# Reading a nanobody interface on a DUF6455 protein

The surface covered by this nanobody belongs to a DUF6455 domain-containing protein from Rhodobacterales. It combines helical faces with loops, and hydrophobic side chains with charged ones.

Target sequence: MTPLGDLRRHFLLVKGMAKATDTDVEGAYAAGRLDQDEWAEMVRACRGCQWTKGCEAWLDGGQGAAVAPKPCCNRARLAMVRLEEELAG

Starting nanobody: QVQLVESGGGLVQAGGSLRLSCAASGFTGKVWRMEWYRQAPGKEREGVASIGRSGHGTRYADSVKGRFTISRDNAKNTVYLQMNSLKPEDTAVYYCNVGAFVGAYSDENYWGQGTQVTVSA

Predicted complex (target, then binder):
Amino acid sequence: MTPLGDLRRHFLLVKGMAKATDTDVEGAYAAGRLDQDEWAEMVRACRGCQWTKGCEAWLDGGQGAAVAPKPCCNRARLAMVRLEEELAG
Amino acid sequence: QVQLVESGGGLVQAGGSLRLSCAASGFTGKVWRMEWYRQAPGKEREGVASIGRSGHGTRYADSVKGRFTISRDNAKNTVYLQMNSLKPEDTAVYYCNVGAFVGAYSDENYWGQGTQVTVSA
């Protein structure tokens, strides 16, 4: 049984990944396309992630990308947030 | 060395239009979001418009929706604010703000010096 990662660390990593993929999670939350439970699940998924050091290294590279790297637990969710924003406009 | 250069401000009659520009240079990280803020005399600085790196994710203050349009040219690292149907209440110093992504736990925000917009009745 692997303990969950630190809450603050993973909260910041989710925010960083959203920035790196140009995904406006704050706007989605304000518009009701992302609720509090979905936000909490994104953070919890990241806390259980087996790729945390890889995520940090990728983000530290400053590259950004249109989509999160394949190992990211939030890859699909972040992509969906971006798609919903595009369709809402 | 990071530089933000705003331009396009001036004096205009109510109902008129202005187009503001903010050219960003010298970033070592990726610019992920560019925003416009304004501050009228005696008031706190307020957000006006925001745009993401891809040109999507635009957001506007309620007071400017339908009148102002934010856009960007990524090749020039420049953000624009098209202001139509201007009102005297739009009179303020307008500031460009640029967020740059620099790492897993780090980003930076940079501010321009501002450009004055004055709308006469």

At the outset, the binder's CDR3 lay against target helix residues including R9, L12, L13, K19, E56 and L59. CDR1 reached the target's K19 and D24, while CDR2 met A20, D22, D24, E85 and E86. Numbering runs sequentially along each chain, without an antibody scheme.

Every structure and binding effect here was a computed prediction, never a measurement. Each step mutated the current lead, the best design up to then, and was judged against it.

## Step 1: G52R and G99N

Predicted binding for the G52R/G99N variant was stronger than for the starting design. In CDR2, G52 had only grazed the target's D22, whereas R52 formed salt bridges with D22, D24 and E85. In CDR3, N99 just reached the target's K19. The binder's R53 and S54 gave up hydrogen bonds, but a positive charge among acids plausibly outweighed that, although neither mutation was tested alone. Both were carried forward.

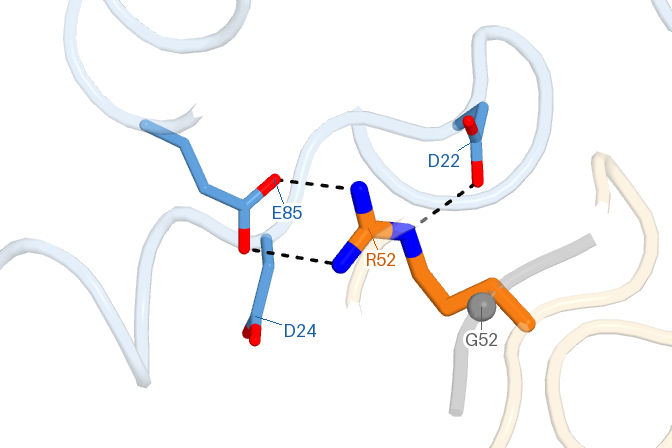
G52R beside target D22, D24 and E85, with the old side chain gray, the new one orange and target residues blue. Dashes in these pictures mark polar contacts in a single prediction; the text follows the consensus of the predictions, so the two can differ.

## Step 2: G103E and Y105D

Under G103E and Y105D, modelled binding was far worse. The binder's Y105 had packed against target L12 and L13 and hydrogen-bonded to R9 and E56, while G103 sat lightly by L59 and D60. The variant could not be placed reliably. Losing the ring and adding acids near E56 and D60 could both have hurt.

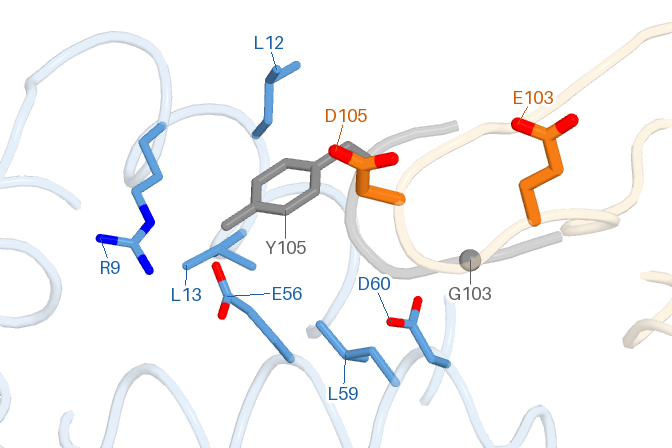
G103E and Y105D with target R9, L12, L13, E56, L59 and D60.

## Step 3: N99E and A104M

By the model's reckoning, the N99E/A104M variant bound about as well as the current lead. E99 formed a salt bridge with target K19, and M104 extended the alanine's packing to L12 and L13. However, position 104 lost its backbone hydrogen bond to target D60, and the binder's Y105 lost hold of R9 and L13. Gains and losses may have cancelled, and neither mutation was kept.

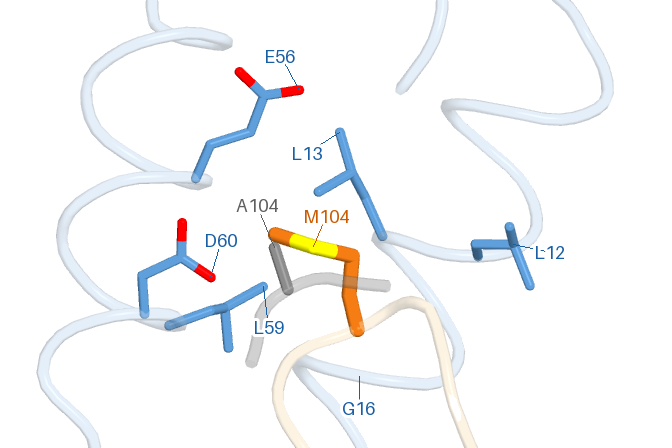
A104M among target L12, L13, G16, E56, L59 and D60.

## Step 4: A104D

Following A104D, the complex showed severely impaired predicted binding. This CDR3 alanine had nestled against target E56 and L59, its backbone bonded to D60. With aspartate, no dependable binding arrangement emerged. Since methionine had been accommodated, charge was a likelier culprit than size: the new carboxylate would face acidic neighbours.

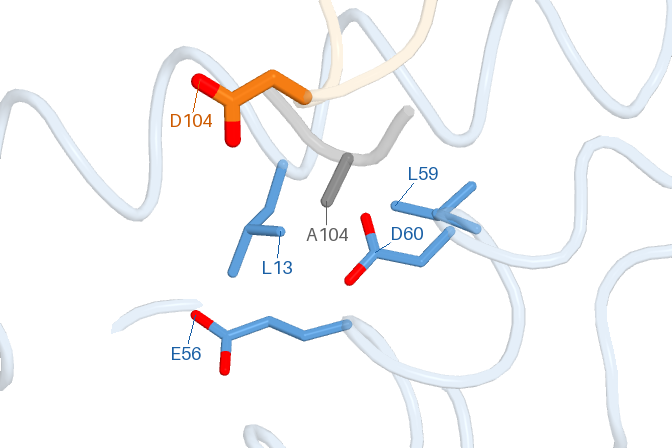
A104D near target L13, E56, L59 and D60.

## Step 5: G29N and F101L

Our calculations indicated that G29N with F101L favored complex formation. In the current lead, F101 of CDR3 only brushed target L59, while L101 packed against K19 and A20. The smaller hydrophobic side chain may have fitted that helix better. Position 29 in CDR1 made no lasting contact before or after, though its contribution could not be excluded. Both mutations joined the lead.

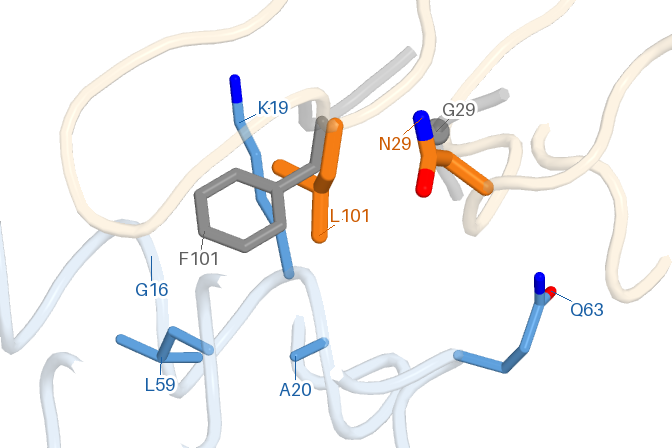
G29N and F101L with target G16, K19, A20, L59 and Q63.

## Step 6: S54N and Y105T

Computed binding strength for the S54N/Y105T variant was lower than for the current lead. T105 still packed against target L12 and L13 but lacked the tyrosine's bonds to R9 and E56. In CDR2, N54 lost the serine's hydrogen bond to target D22, and the binder's K30 replaced R52 as that acid's salt-bridge partner. Either set of polar losses could have explained the decline.

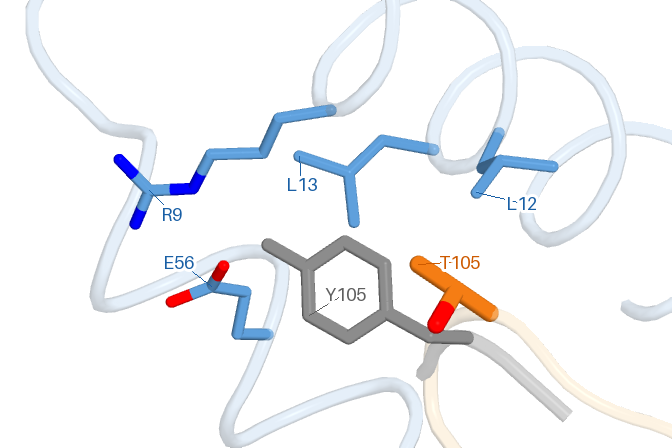
Y105T beside target R9, L12, L13 and E56.

## Step 7: N99R

Under N99R, predicted binding was much worse. N99 had sat just within reach of target K19, and the arginine variant yielded no trustworthy pose. A long, positive side chain probably repelled or crowded that lysine, consistent with glutamate having paired with it in step 3.

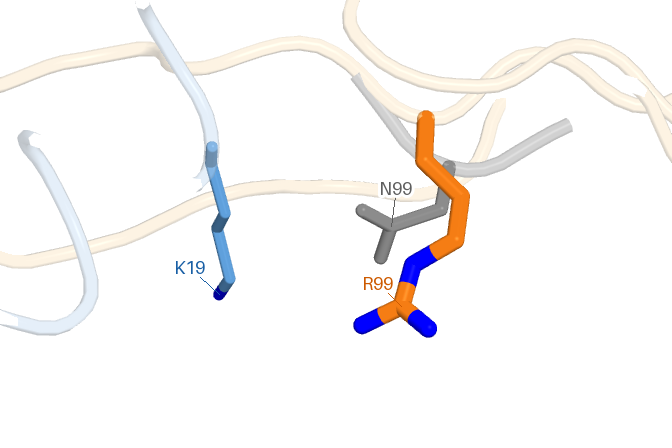
N99R next to target K19.

## Step 8: L101Y and Y105L

The model rated the L101Y/Y105L variant a far weaker binder than the current lead. Its position on the target was uncertain, so only the old contacts offered clues. Tyrosine may have been too bulky where L101 met target K19 and A20, and leucine could not reproduce the hydrogen bonds from Y105 to target R9 and E56.

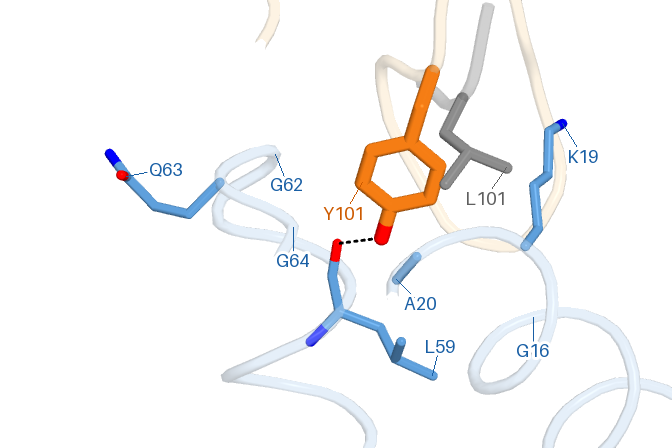
L101Y among target G16, K19, A20, L59, G62, Q63 and G64.

## Step 9: K30V

Following K30V, the modelled complex showed greatly improved binding. Lysine and valine both packed against target A20, so the visible gains lay elsewhere: the binder's N29 now hydrogen-bonded to the backbone of target L59, and N99 to K19. A compact, uncharged residue may have let CDR1 settle while removing a positive charge near K19. V30 was carried forward.

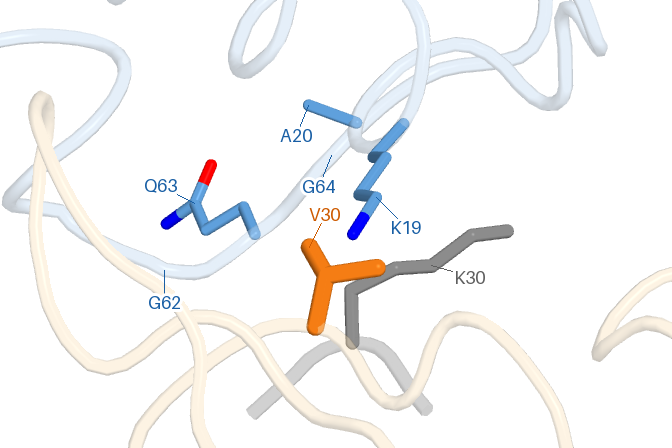
K30V with target K19, A20, G62, Q63 and G64.

## Step 10: R53K and Y105F

Our calculations indicated that R53K with Y105F strongly disfavored complex formation. F105 preserved the ring's packing but, lacking a hydroxyl, lost the hydrogen bonds to target R9 and E56. In CDR2, K53 gave up the arginine's faint contact with target Q63 and G64, and the binder's N29 and N99 also lost their hydrogen bonds. The hydroxyl was a natural suspect, but R53K could have shared responsibility.

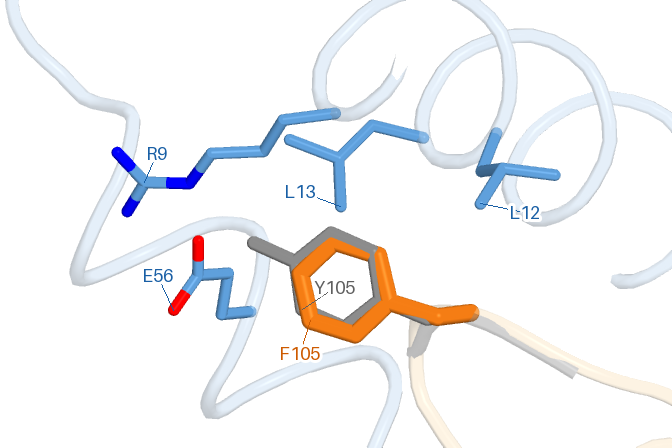
Y105F against target R9, L12, L13 and E56.

## Step 11: N29Y and R52K

Predicted binding for the N29Y/R52K variant fell below that of the current lead. Y29 lost the bond to the backbone of target L59 and only skimmed G62. K52 kept salt bridges to target D22 and E85 but missed D24, perhaps because lysine's tip spans less than arginine's. The binder's V30 and N99 also lost their grip on A20 and K19.

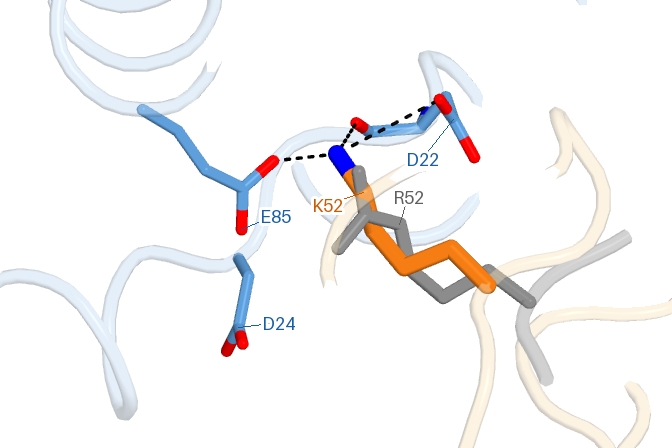
R52K beside target D22, D24 and E85.

## Step 12: N29F and R53N

Under N29F and R53N, computed binding was far worse, and no credible pose was found. Phenylalanine's side chain could not replace the hydrogen bond from N29 to target L59. R53 had made only marginal contact with target Q63 and G64, so its contacts did not explain why both variants that replaced it fared so badly.

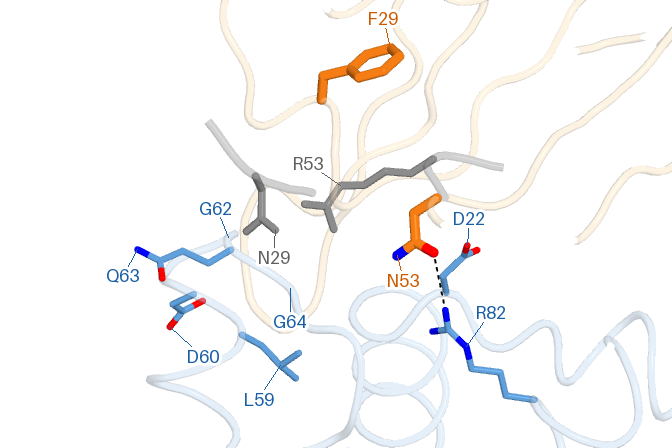
N29F and R53N with target D22, L59, D60, G62, Q63, G64 and R82.

## Step 13: R52Y and S54H

By the model's reckoning, the R52Y/S54H variant was a much weaker binder than the current lead. Y52 packed against target D22 and D24 and hydrogen-bonded to D24, but the arginine's salt bridges were gone. H54 bonded to D22 through its backbone, and the binder's R59 sat close to its own like-charged R33. New hydrogen bonds apparently could not make up for lost charge pairing.

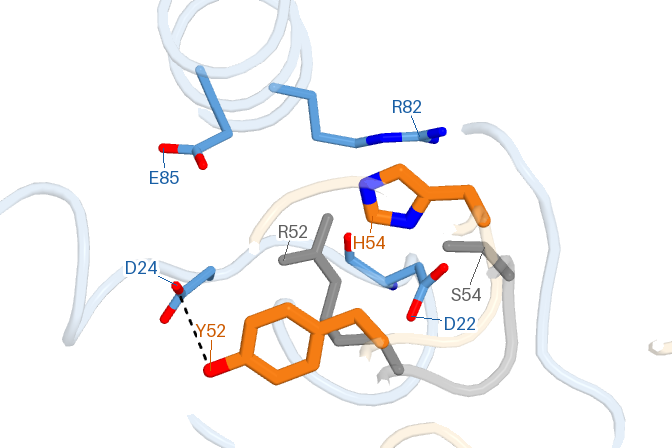
R52Y and S54H near target D22, D24, R82 and E85.

## Step 14: T28V

Following T28V, the complex showed impaired predicted binding. Both residues scarcely reached target G62, but the neighbouring N29 lost its bond to target L59, while V30 gained contact with Q63. Threonine and valine are similar in shape, so the hydroxyl may have helped to position CDR1.

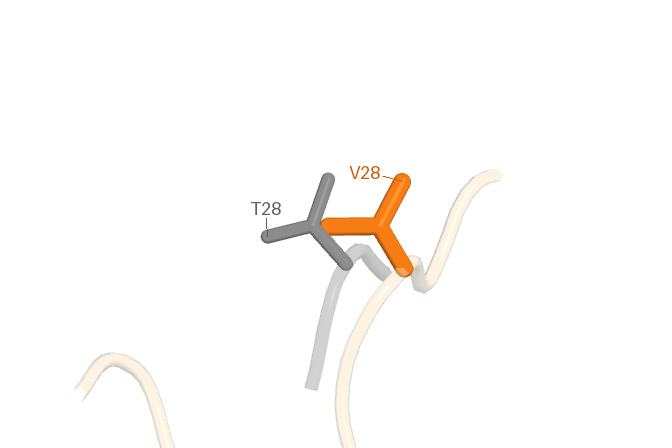
Close-up of the binder's T28V mutation.

## Step 15: E108R

Our calculations indicated that E108R was roughly neutral toward complex formation. Neither side chain at this CDR3 position made sustained contact with the target, which probably explained why reversing the charge mattered so little. The lead kept E108.

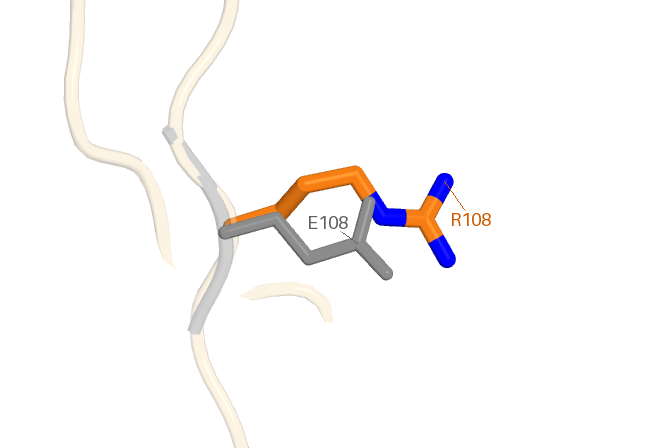
Close-up of the binder's E108R mutation.

## Step 16: N29S and L101N

Modelled binding for the N29S/L101N variant was weaker than for the current lead. S29 no longer bonded to target L59, perhaps being too short. N101 traded the leucine's packing on target K19 and A20 for a hydrogen bond to the backbone of G16. That bond, and a new one between the binder's V30 and target G62, evidently did not compensate.

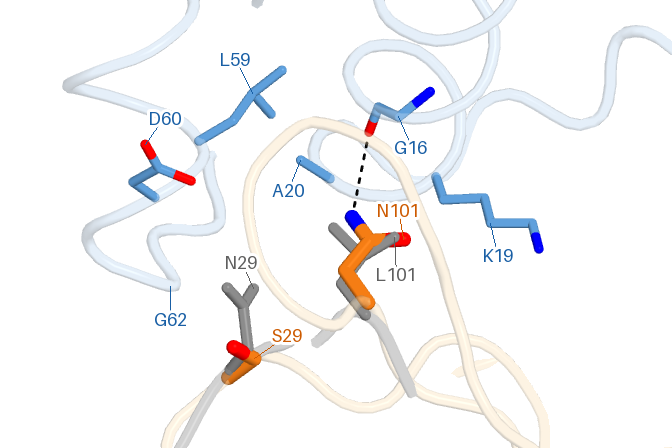
N29S and L101N with target G16, K19, A20, L59, D60 and G62.

## The final design

The best design was the lead from step 9, carrying G29N, K30V, G52R, G99N and F101L. It was predicted to bind far better than the start, with a confidently modelled interface.

Final nanobody: QVQLVESGGGLVQAGGSLRLSCAASGFTNVVWRMEWYRQAPGKEREGVASIRRSGHGTRYADSVKGRFTISRDNAKNTVYLQMNSLKPEDTAVYYCNVNALVGAYSDENYWGQGTQVTVSA

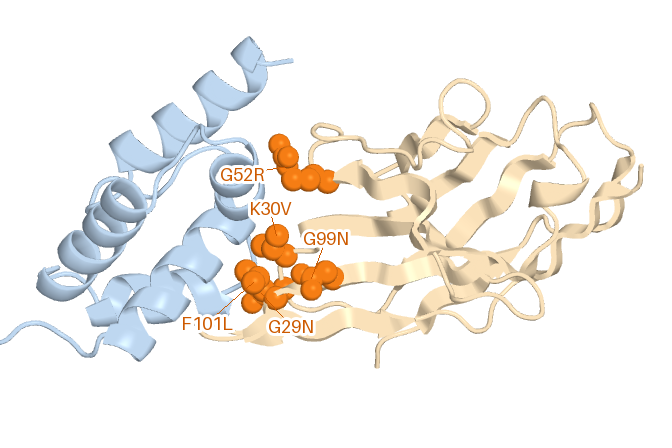
The final complex, with the target pale blue, the binder pale orange and side chains that differ from the start as orange spheres.

## What this target wants

At the target's acidic D22, D24 and E85, the predictions favored arginine at binder position 52, supported by S54 and by the unmutated W32, R33 and R59. Around target K19 and A20, they favored compact hydrophobic residues, V30 and L101, with N99 and D107 as polar partners for the lysine.

Toward target L59, they favored N29 as a hydrogen-bond partner, with T28 beside it, and an uncharged residue such as alanine at 104. Y105 suited the mixed patch of target R9, L12, L13 and E56 by offering both a ring and a hydroxyl. Every variant replacing Y105 or R53 fared worse, though each carried a second mutation.

The clearest things to avoid, by these predictions, were like charges: arginine at binder position 99 beside target K19, and aspartate at 104 beside E56 and D60.